Side-chain choices in an antibody against a bacterial cupin domain

The target is a bacterial cupin type-2 domain-containing protein: MQKQSANFSFGNETEVEDLGNGLKRQMLGYNEELMAVKIWFEKGAIGYNHAHRHSQVTYVVEGEFHFNIDGVTKILKPGDSCLIPPFADHGATCPTGGILIDTFSPAREDFLED

The starting binder is an antibody Fv, with chains VH and VL: VH: QVQLQESGPGLVKPSETLSLTCTVSGFSIGNFNWHWVRQAPGKGLEWLGVIKVGGATSYNTPFTSRLTISVDTSKNQFSLKLSSVTAADTAVYYCARSFRLAFDHWGQGTLVTVSS VL: EIVLTQSPDFQSVTPKEKVTITCRASQSVYEALHWYQQKPDQSPKLLIKHASTLESGIPSRFSGSGSGTDFTLTINSLEAEDAATYYCQQADSEPPTFGQGTKLEIK

Computed backbone of the complex, before any changes:
Amino acid sequence: MQKQSANFSFGNETEVEDLGNGLKRQMLGYNEELMAVKIWFEKGAIGYNHAHRHSQVTYVVEGEFHFNIDGVTKILKPGDSCLIPPFADHGATCPTGGILIDTFSPAREDFLED
Amino acid sequence: QVQLQESGPGLVKPSETLSLTCTVSGFSIGNFNWHWVRQAPGKGLEWLGVIKVGGATSYNTPFTSRLTISVDTSKNQFSLKLSSVTAADTAVYYCARSFRLAFDHWGQGTLVTVSS
Amino acid sequence: EIVLTQSPDFQSVTPKEKVTITCRASQSVYEALHWYQQKPDQSPKLLIKHASTLESGIPSRFSGSGSGTDFTLTINSLEAEDAATYYCQQADSEPPTFGQGTKLEIK
Repeated sequence: MQKQSANFSFGNETEVEDLGNGLKRQMLGYNEELMAVKIWFEKGAIGYNHAHRHSQVTYVVEGEFHFNIDGVTKILKPGDSCLIPPFADHGATCPTGGILIDTFSPAREDFLED
Repeated sequence: QVQLQESGPGLVKPSETLSLTCTVSGFSIGNFNWHWVRQAPGKGLEWLGVIKVGGATSYNTPFTSRLTISVDTSKNQFSLKLSSVTAADTAVYYCARSFRLAFDHWGQGTLVTVSS
Repeated sequence: EIVLTQSPDFQSVTPKEKVTITCRASQSVYEALHWYQQKPDQSPKLLIKHASTLESGIPSRFSGSGSGTDFTLTINSLEAEDAATYYCQQADSEPPTFGQGTKLEIK
């Protein structure tokens, strides 16, 4: 059975999930082939390194992020982005606090489980 | 180019703490995830745990109360401590790096025997 | 945790012949399945990553295939040096788990 979100999502009406450790997540949209989420980082919050089969593009909306991808760390600022290939180890710290948009293909079904 | 070397005592008494160090050359240890895997004599491989970039650890469920993995970036080393050992902890212990979720570099392994 | 079952446990093989080893996962691991070779008294060595990608420096006689729950390691034209134990490992879920191993010996 295919799952998908509604065609329109409005930020002030969409649930924001508290992930703990200074992170919050909001679903932006998805179907089986792709997903986008918005992630808030409190000042100094850490997105610990992990890896998954999904291709990911991350876009920095606000704040300064120190991204580690496959052992290489770069500083990303608003307007910057990165590609995380399948299985690439990645994580980020956010010294300033900030906001990311993460996109995935295929969709992260683990984010949809209750 | 990358080399991992386990070191530590080969004999540990029951109830004591097994302590091993892995020395890494060829990479800066702070940029990767580092694992311990063991193999009892004549048996298969058992993942013990990982220390990740940024310092977070994750341990296999049977070991959560006894296992500590730590890193010393100034020495380019990471370590294992396994408390309250028994004969069942006798094994060859390997340190390993993961890259893209595969264990692409392994140490030579060190046999640790738990015996009185 | 995800259980990996290899077949066969043991195989006595003739040089130059094709060898096939299988690995079955208790649930889908997608393509997050790796193969290792372990010779006696040596550490494991990565052969195949992500089901089918040959690791740098590994002879082209080794190949991997499959996805989901069913995976195959193939050695095309076996060499004497290939006598070893072979393990599959899934990396889809923590804890990463290994198959029980398949021992190949030369006839």

The site is mostly loop, including target Y48 to R53, D70, G71 and F87 to D89, with N68 on a strand and E109 in a helix. At the start, CDR-H3 lies against target A51, D70 and F87, the other VH loops reach Y48, N49, G71 and D89, and VL meets R53 and F87.

Numbering is sequential along each chain, and binder residues are marked VH or VL. Every structure and binding outcome here is a computer prediction, and none comes from an experiment. Each candidate is compared with the parent sequence, the best design so far.

Candidate 1 combines F to S at VH position 32 with Y to W at VL position 30, and predicted affinity is about the same. The small serine gives up the phenylalanine's packing on target G71, while tryptophan lies against target R53 as tyrosine does. Both mutations may be tolerated, or their effects may cancel. Neither is kept.

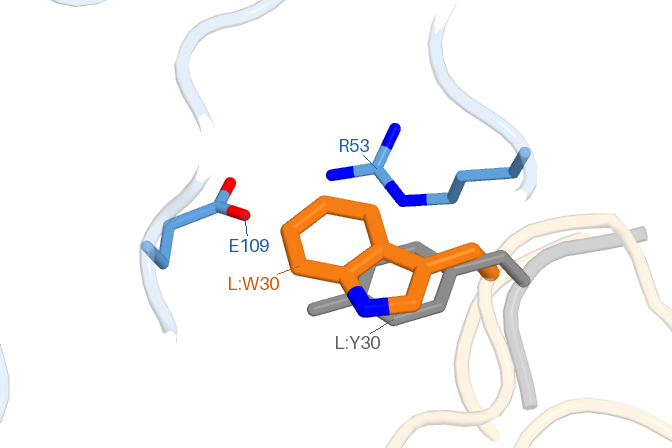
Y to W at VL position 30, with the old side chain gray, the new one orange, and target R53 and E109 blue. Dashes in these pictures mark polar contacts in a single prediction; the text counts only contacts that most of the models share.

Candidate 2, A to G at VH position 56, is predicted to bind more tightly. Alanine in CDR-H2 rests on target Y48, which glycine only grazes. Elsewhere, VH K52 gains packing on target N49 and VL Y30 a hydrogen bond to target R53, while VH R100 leaves target P85. Removing the methyl group may let the loop settle more comfortably. This becomes the parent sequence.

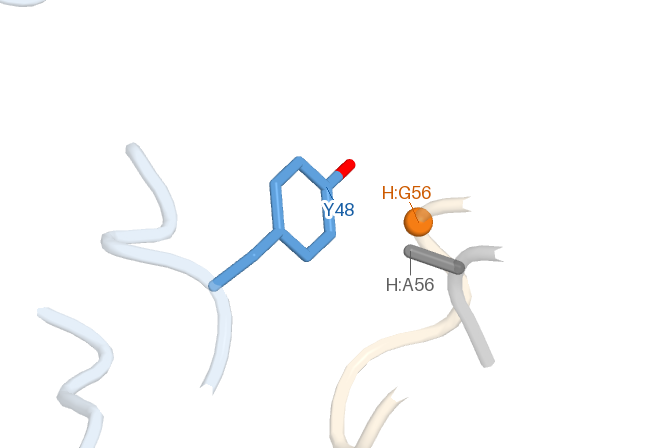
A to G at VH position 56, beside target Y48.

Candidate 3 pairs G to A at VH position 56 with Y to I at VL position 30, and predicted affinity is far lower. The parent's tyrosine packs against and hydrogen-bonds to target R53, whereas this candidate cannot be placed reliably on the target. Since the alanine merely restores the starting residue, suspicion falls on isoleucine, which offers the arginine no flat ring.

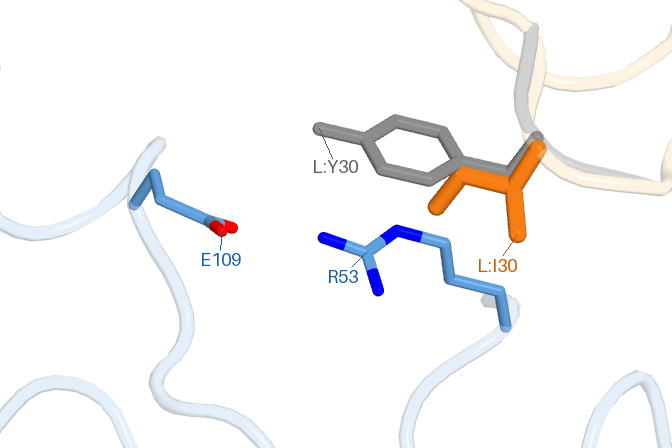
Y to I at VL position 30, overlaid on the parent's pose with target R53 and E109.

With E to L at VL position 94, candidate 4 is expected to be a much weaker binder. This CDR-L3 glutamate has no consistent contact with the target, and the leucine variant yields no dependable complex. The contacts do not explain the loss.

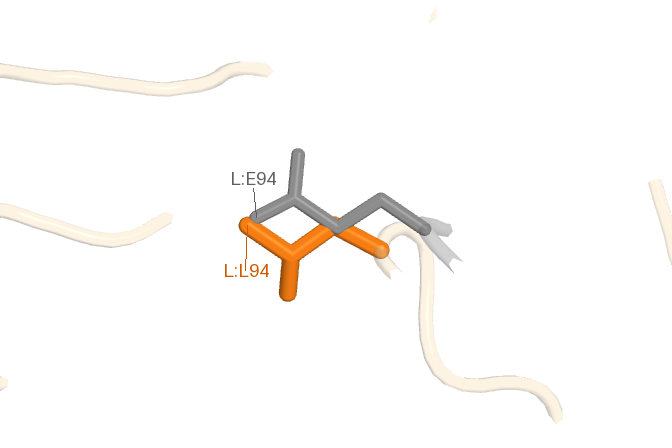
E to L at VL position 94, overlaid on the parent's pose, with no target residue near enough to draw.

Candidate 5 changes R to G at VH position 100, and predicted affinity falls steeply. The CDR-H3 arginine forms a salt bridge with target D70, packs against F87 and A88, and hydrogen-bonds to D89 through backbone. Glycine has no side chain to supply the charge or the packing, which probably explains why no clear binding mode emerges.

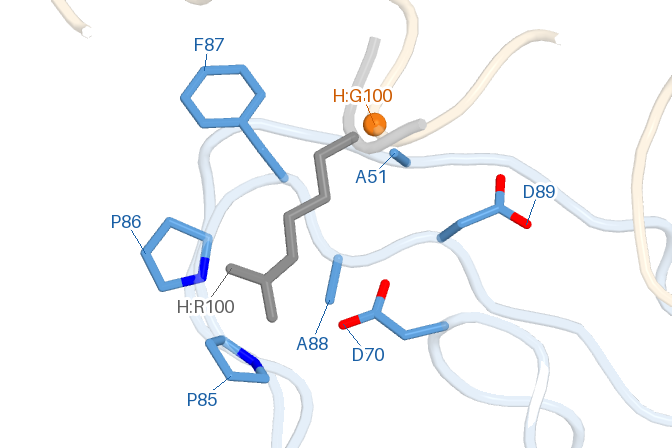
R to G at VH position 100, among target A51, D70 and P85 to D89.

Candidate 6 carries S to H at VH position 98 and A to W at VL position 32, and is predicted to bind far more weakly. In the parent, the serine brushes target D89 and the alanine sits against target F87. Both replacements are bulkier, so crowding is plausible, but the new geometry is uncertain and neither can be blamed alone.

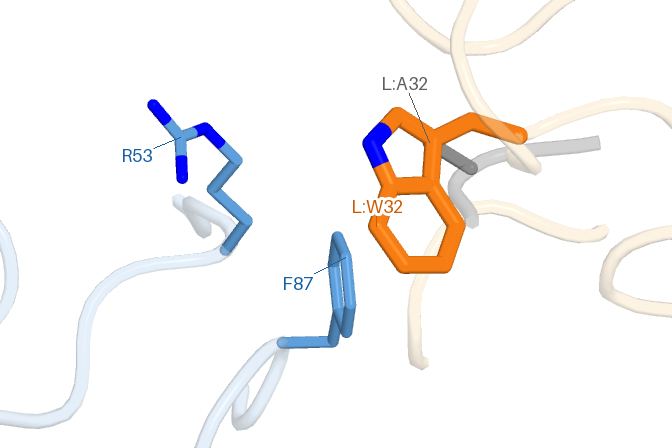
A to W at VL position 32, with target R53 and F87.

For candidate 7, L to Y at VH position 101, predicted affinity is lower. Tyrosine keeps leucine's contacts with target A51 and F87 and adds a hydrogen bond to the A51 backbone. VH N31 also gains a backbone hydrogen bond to target N68, while VL Y30 loses its bond to target R53. The larger ring may shift the interface at a cost the new bonds do not repay.

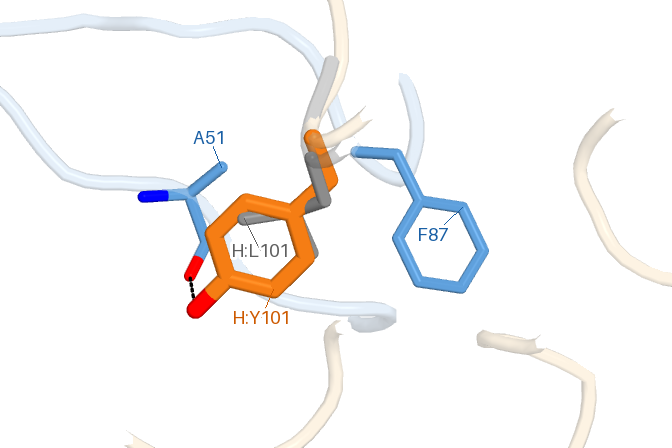
L to Y at VH position 101, with target A51 and F87.

Candidate 8, H to E at VL position 50, is expected to be a far weaker binder. The CDR-L2 histidine lies against target F87, and with glutamate the antibody finds no convincing placement. A carboxylate, which is costly to strip of water, is probably a poor partner for that phenyl ring.

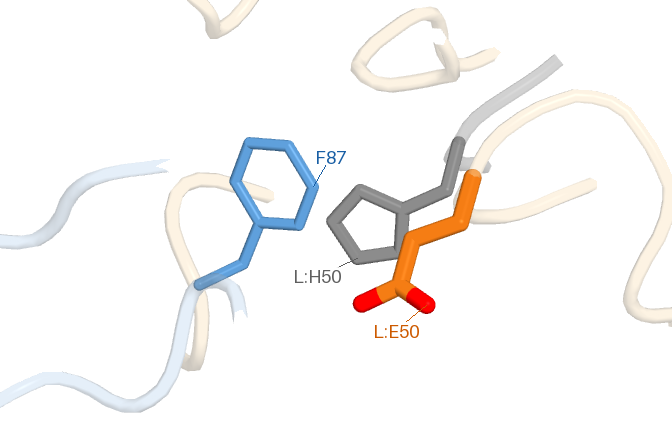
H to E at VL position 50, beside target F87.

Candidate 9 changes L to K at VH position 101 and is predicted to bind more weakly. Lysine still touches target A51 and hydrogen-bonds to its backbone, but loses leucine's contact with target F87. Nonpolar fit seems to matter more here than an extra hydrogen bond.

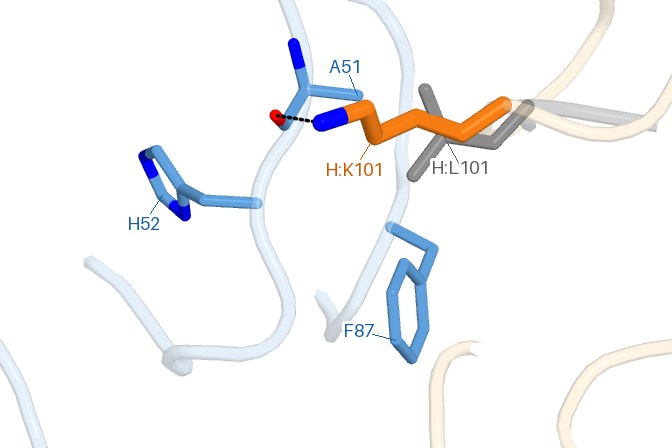
L to K at VH position 101, with target A51, H52 and F87.

R to W at VH position 100 gives candidate 10 a much lower predicted affinity. No trustworthy arrangement replaces the arginine's contacts with target D70, F87, A88 and D89. Bulk alone appears insufficient, and the rigid indole may fit poorly between these residues.

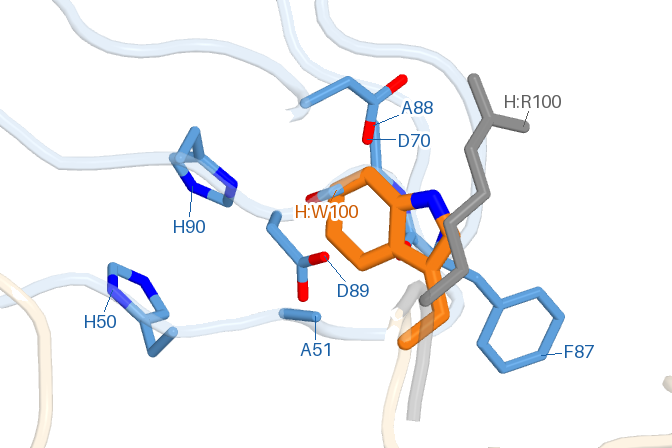
R to W at VH position 100, overlaid on the parent's pose with target residues including D70, F87, A88 and D89.

Candidate 11 joins R to H at VH position 100 with A to V at VL position 32, and is predicted to bind much more tightly. Histidine trades the salt bridge for a hydrogen bond and packing with target D70, and keeps the contacts with F87, A88 and D89. The salt bridge therefore seems dispensable when a compact polar ring engages the same partners. Valine retains alanine's contact with target F87 and also reaches R53.

Around them, VH N33 gains a hydrogen bond to the target N49 backbone, and VH K52 moves from target N49 to Y48. VL E31 now packs against target R53, while VL Y30 loses its hydrogen bond there. Neither mutation is tested alone, so the gain belongs to the pair, and both enter the parent sequence.

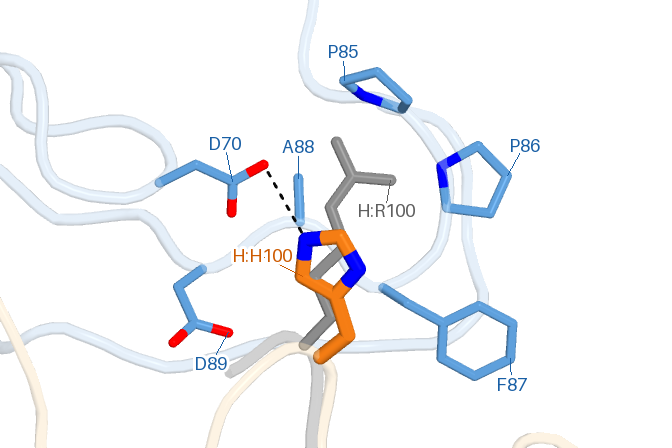
R to H at VH position 100, with target D70 and P85 to D89.

Candidate 12, Y to R at VL position 30, is expected to be a weaker binder. Where tyrosine packs against target R53, arginine puts one positive charge beside another. It gains a salt bridge to target E109, and VH N31 a hydrogen bond to target N68, but VL E31 and VL V32 both lose contact with R53. Repulsion and lost packing probably outweigh the gains.

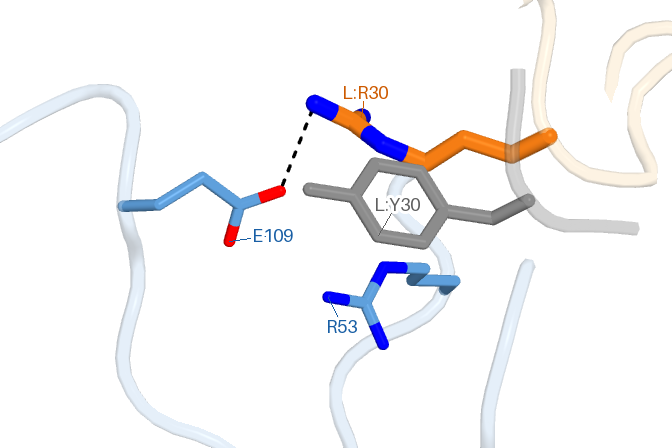
Y to R at VL position 30, with target R53 and E109.

In candidate 13, L to V at VH position 101 lowers predicted affinity. Both side chains contact target A51 and F87, so the contacts give no clear reason. The shorter valine may fill the space less well.

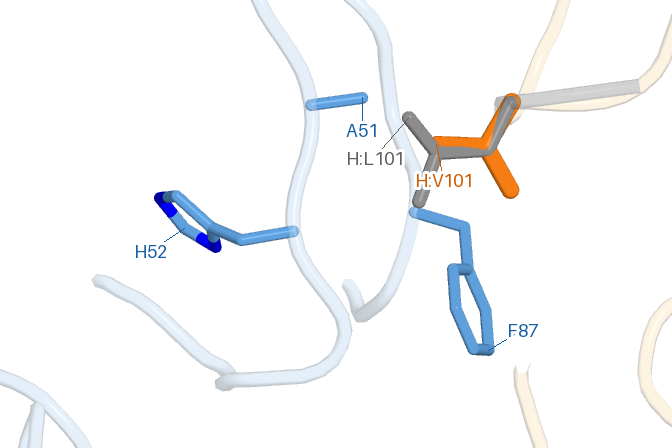
L to V at VH position 101, with target A51, H52 and F87.

Candidate 14 changes V to T at VH position 53, and predicted affinity is higher. Threonine sits against target N49 as valine does. Meanwhile VH N33 gains a further hydrogen bond to target N49, VH N31 bonds to target N68, and VH F32 packs against target D70. A hydroxyl in place of a methyl may suit this polar patch and help CDR-H1 settle. The mutation joins the parent sequence.

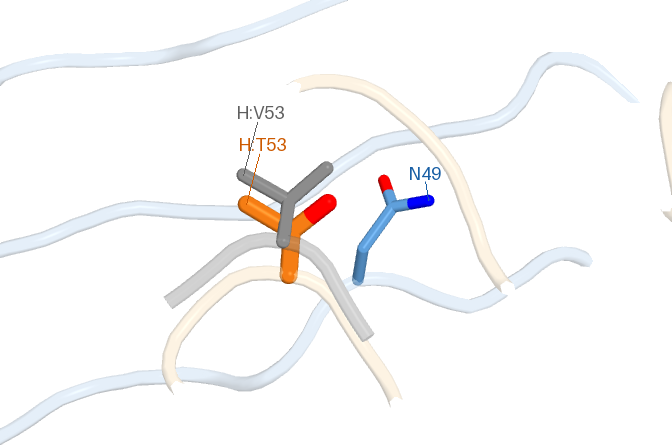
V to T at VH position 53, beside target N49.

Candidate 15 combines N to Q at VH position 31 with L to V at VH position 101, and is predicted to bind more weakly. Asparagine hydrogen-bonds to target N68 and packs against G71, whereas the longer glutamine only skims these and N49. Valine keeps target A51 and F87 but misses H52, which leucine reaches in this parent. VH F32 also loses target D70 and G71. The valine is already unfavorable alone in candidate 13, so glutamine's share is unknown.

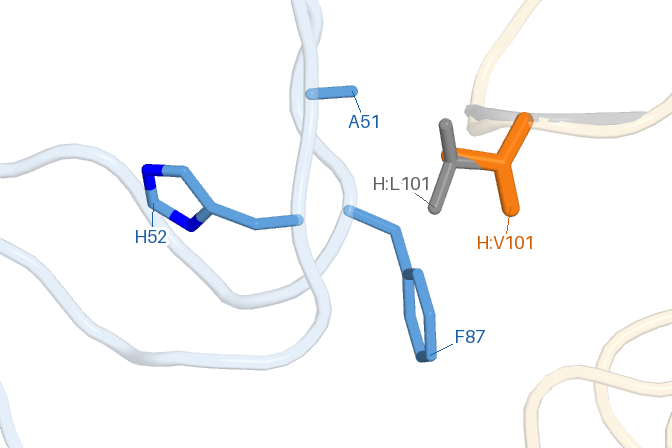
L to V at VH position 101 in candidate 15, with target A51, H52 and F87.

The best design is candidate 14, which carries VH T53, VH G56, VH H100 and VL V32. Its interface is modelled with confidence, and its predicted affinity is far higher than that of the starting antibody.

Its sequence is: VH: QVQLQESGPGLVKPSETLSLTCTVSGFSIGNFNWHWVRQAPGKGLEWLGVIKTGGGTSYNTPFTSRLTISVDTSKNQFSLKLSSVTAADTAVYYCARSFHLAFDHWGQGTLVTVSS VL: EIVLTQSPDFQSVTPKEKVTITCRASQSVYEVLHWYQQKPDQSPKLLIKHASTLESGIPSRFSGSGSGTDFTLTINSLEAEDAATYYCQQADSEPPTFGQGTKLEIK

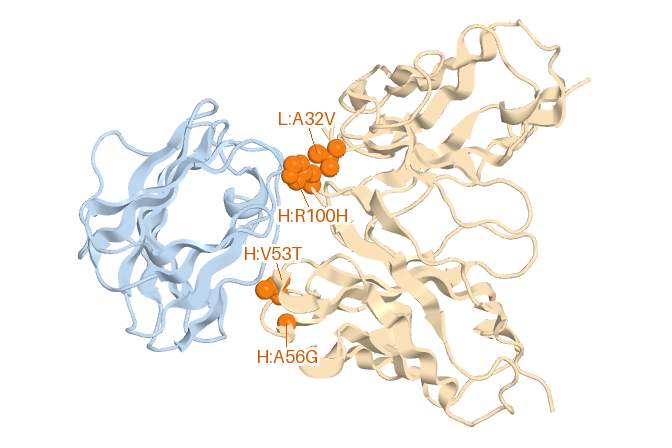
The final complex, with the target pale blue, the binder pale orange, and side chains that differ from the start as orange spheres.

The predictions favor a binder that surrounds target F87 with moderately sized side chains: VH H100, VH L101, VL V32 and VL H50. VH position 100 needs a polar group for target D70, with histidine doing best when paired with VL V32. At VH position 101, leucine is preferred to tyrosine, lysine and valine.

Around this core, they favor an aromatic ring at VL position 30, where the final tyrosine lies against target R53 and hydrogen-bonds to E109. Small polar residues, VH N31, N33 and T53, serve target N68 and N49, and glycine is preferred at VH position 56. They disfavor glycine or tryptophan at VH position 100, negative charge at VL position 50, positive charge at VL position 30 and, for unclear reasons, leucine at VL position 94. Throughout, an added hydrogen bond or salt bridge seems to raise predicted affinity only when the surrounding fit is preserved.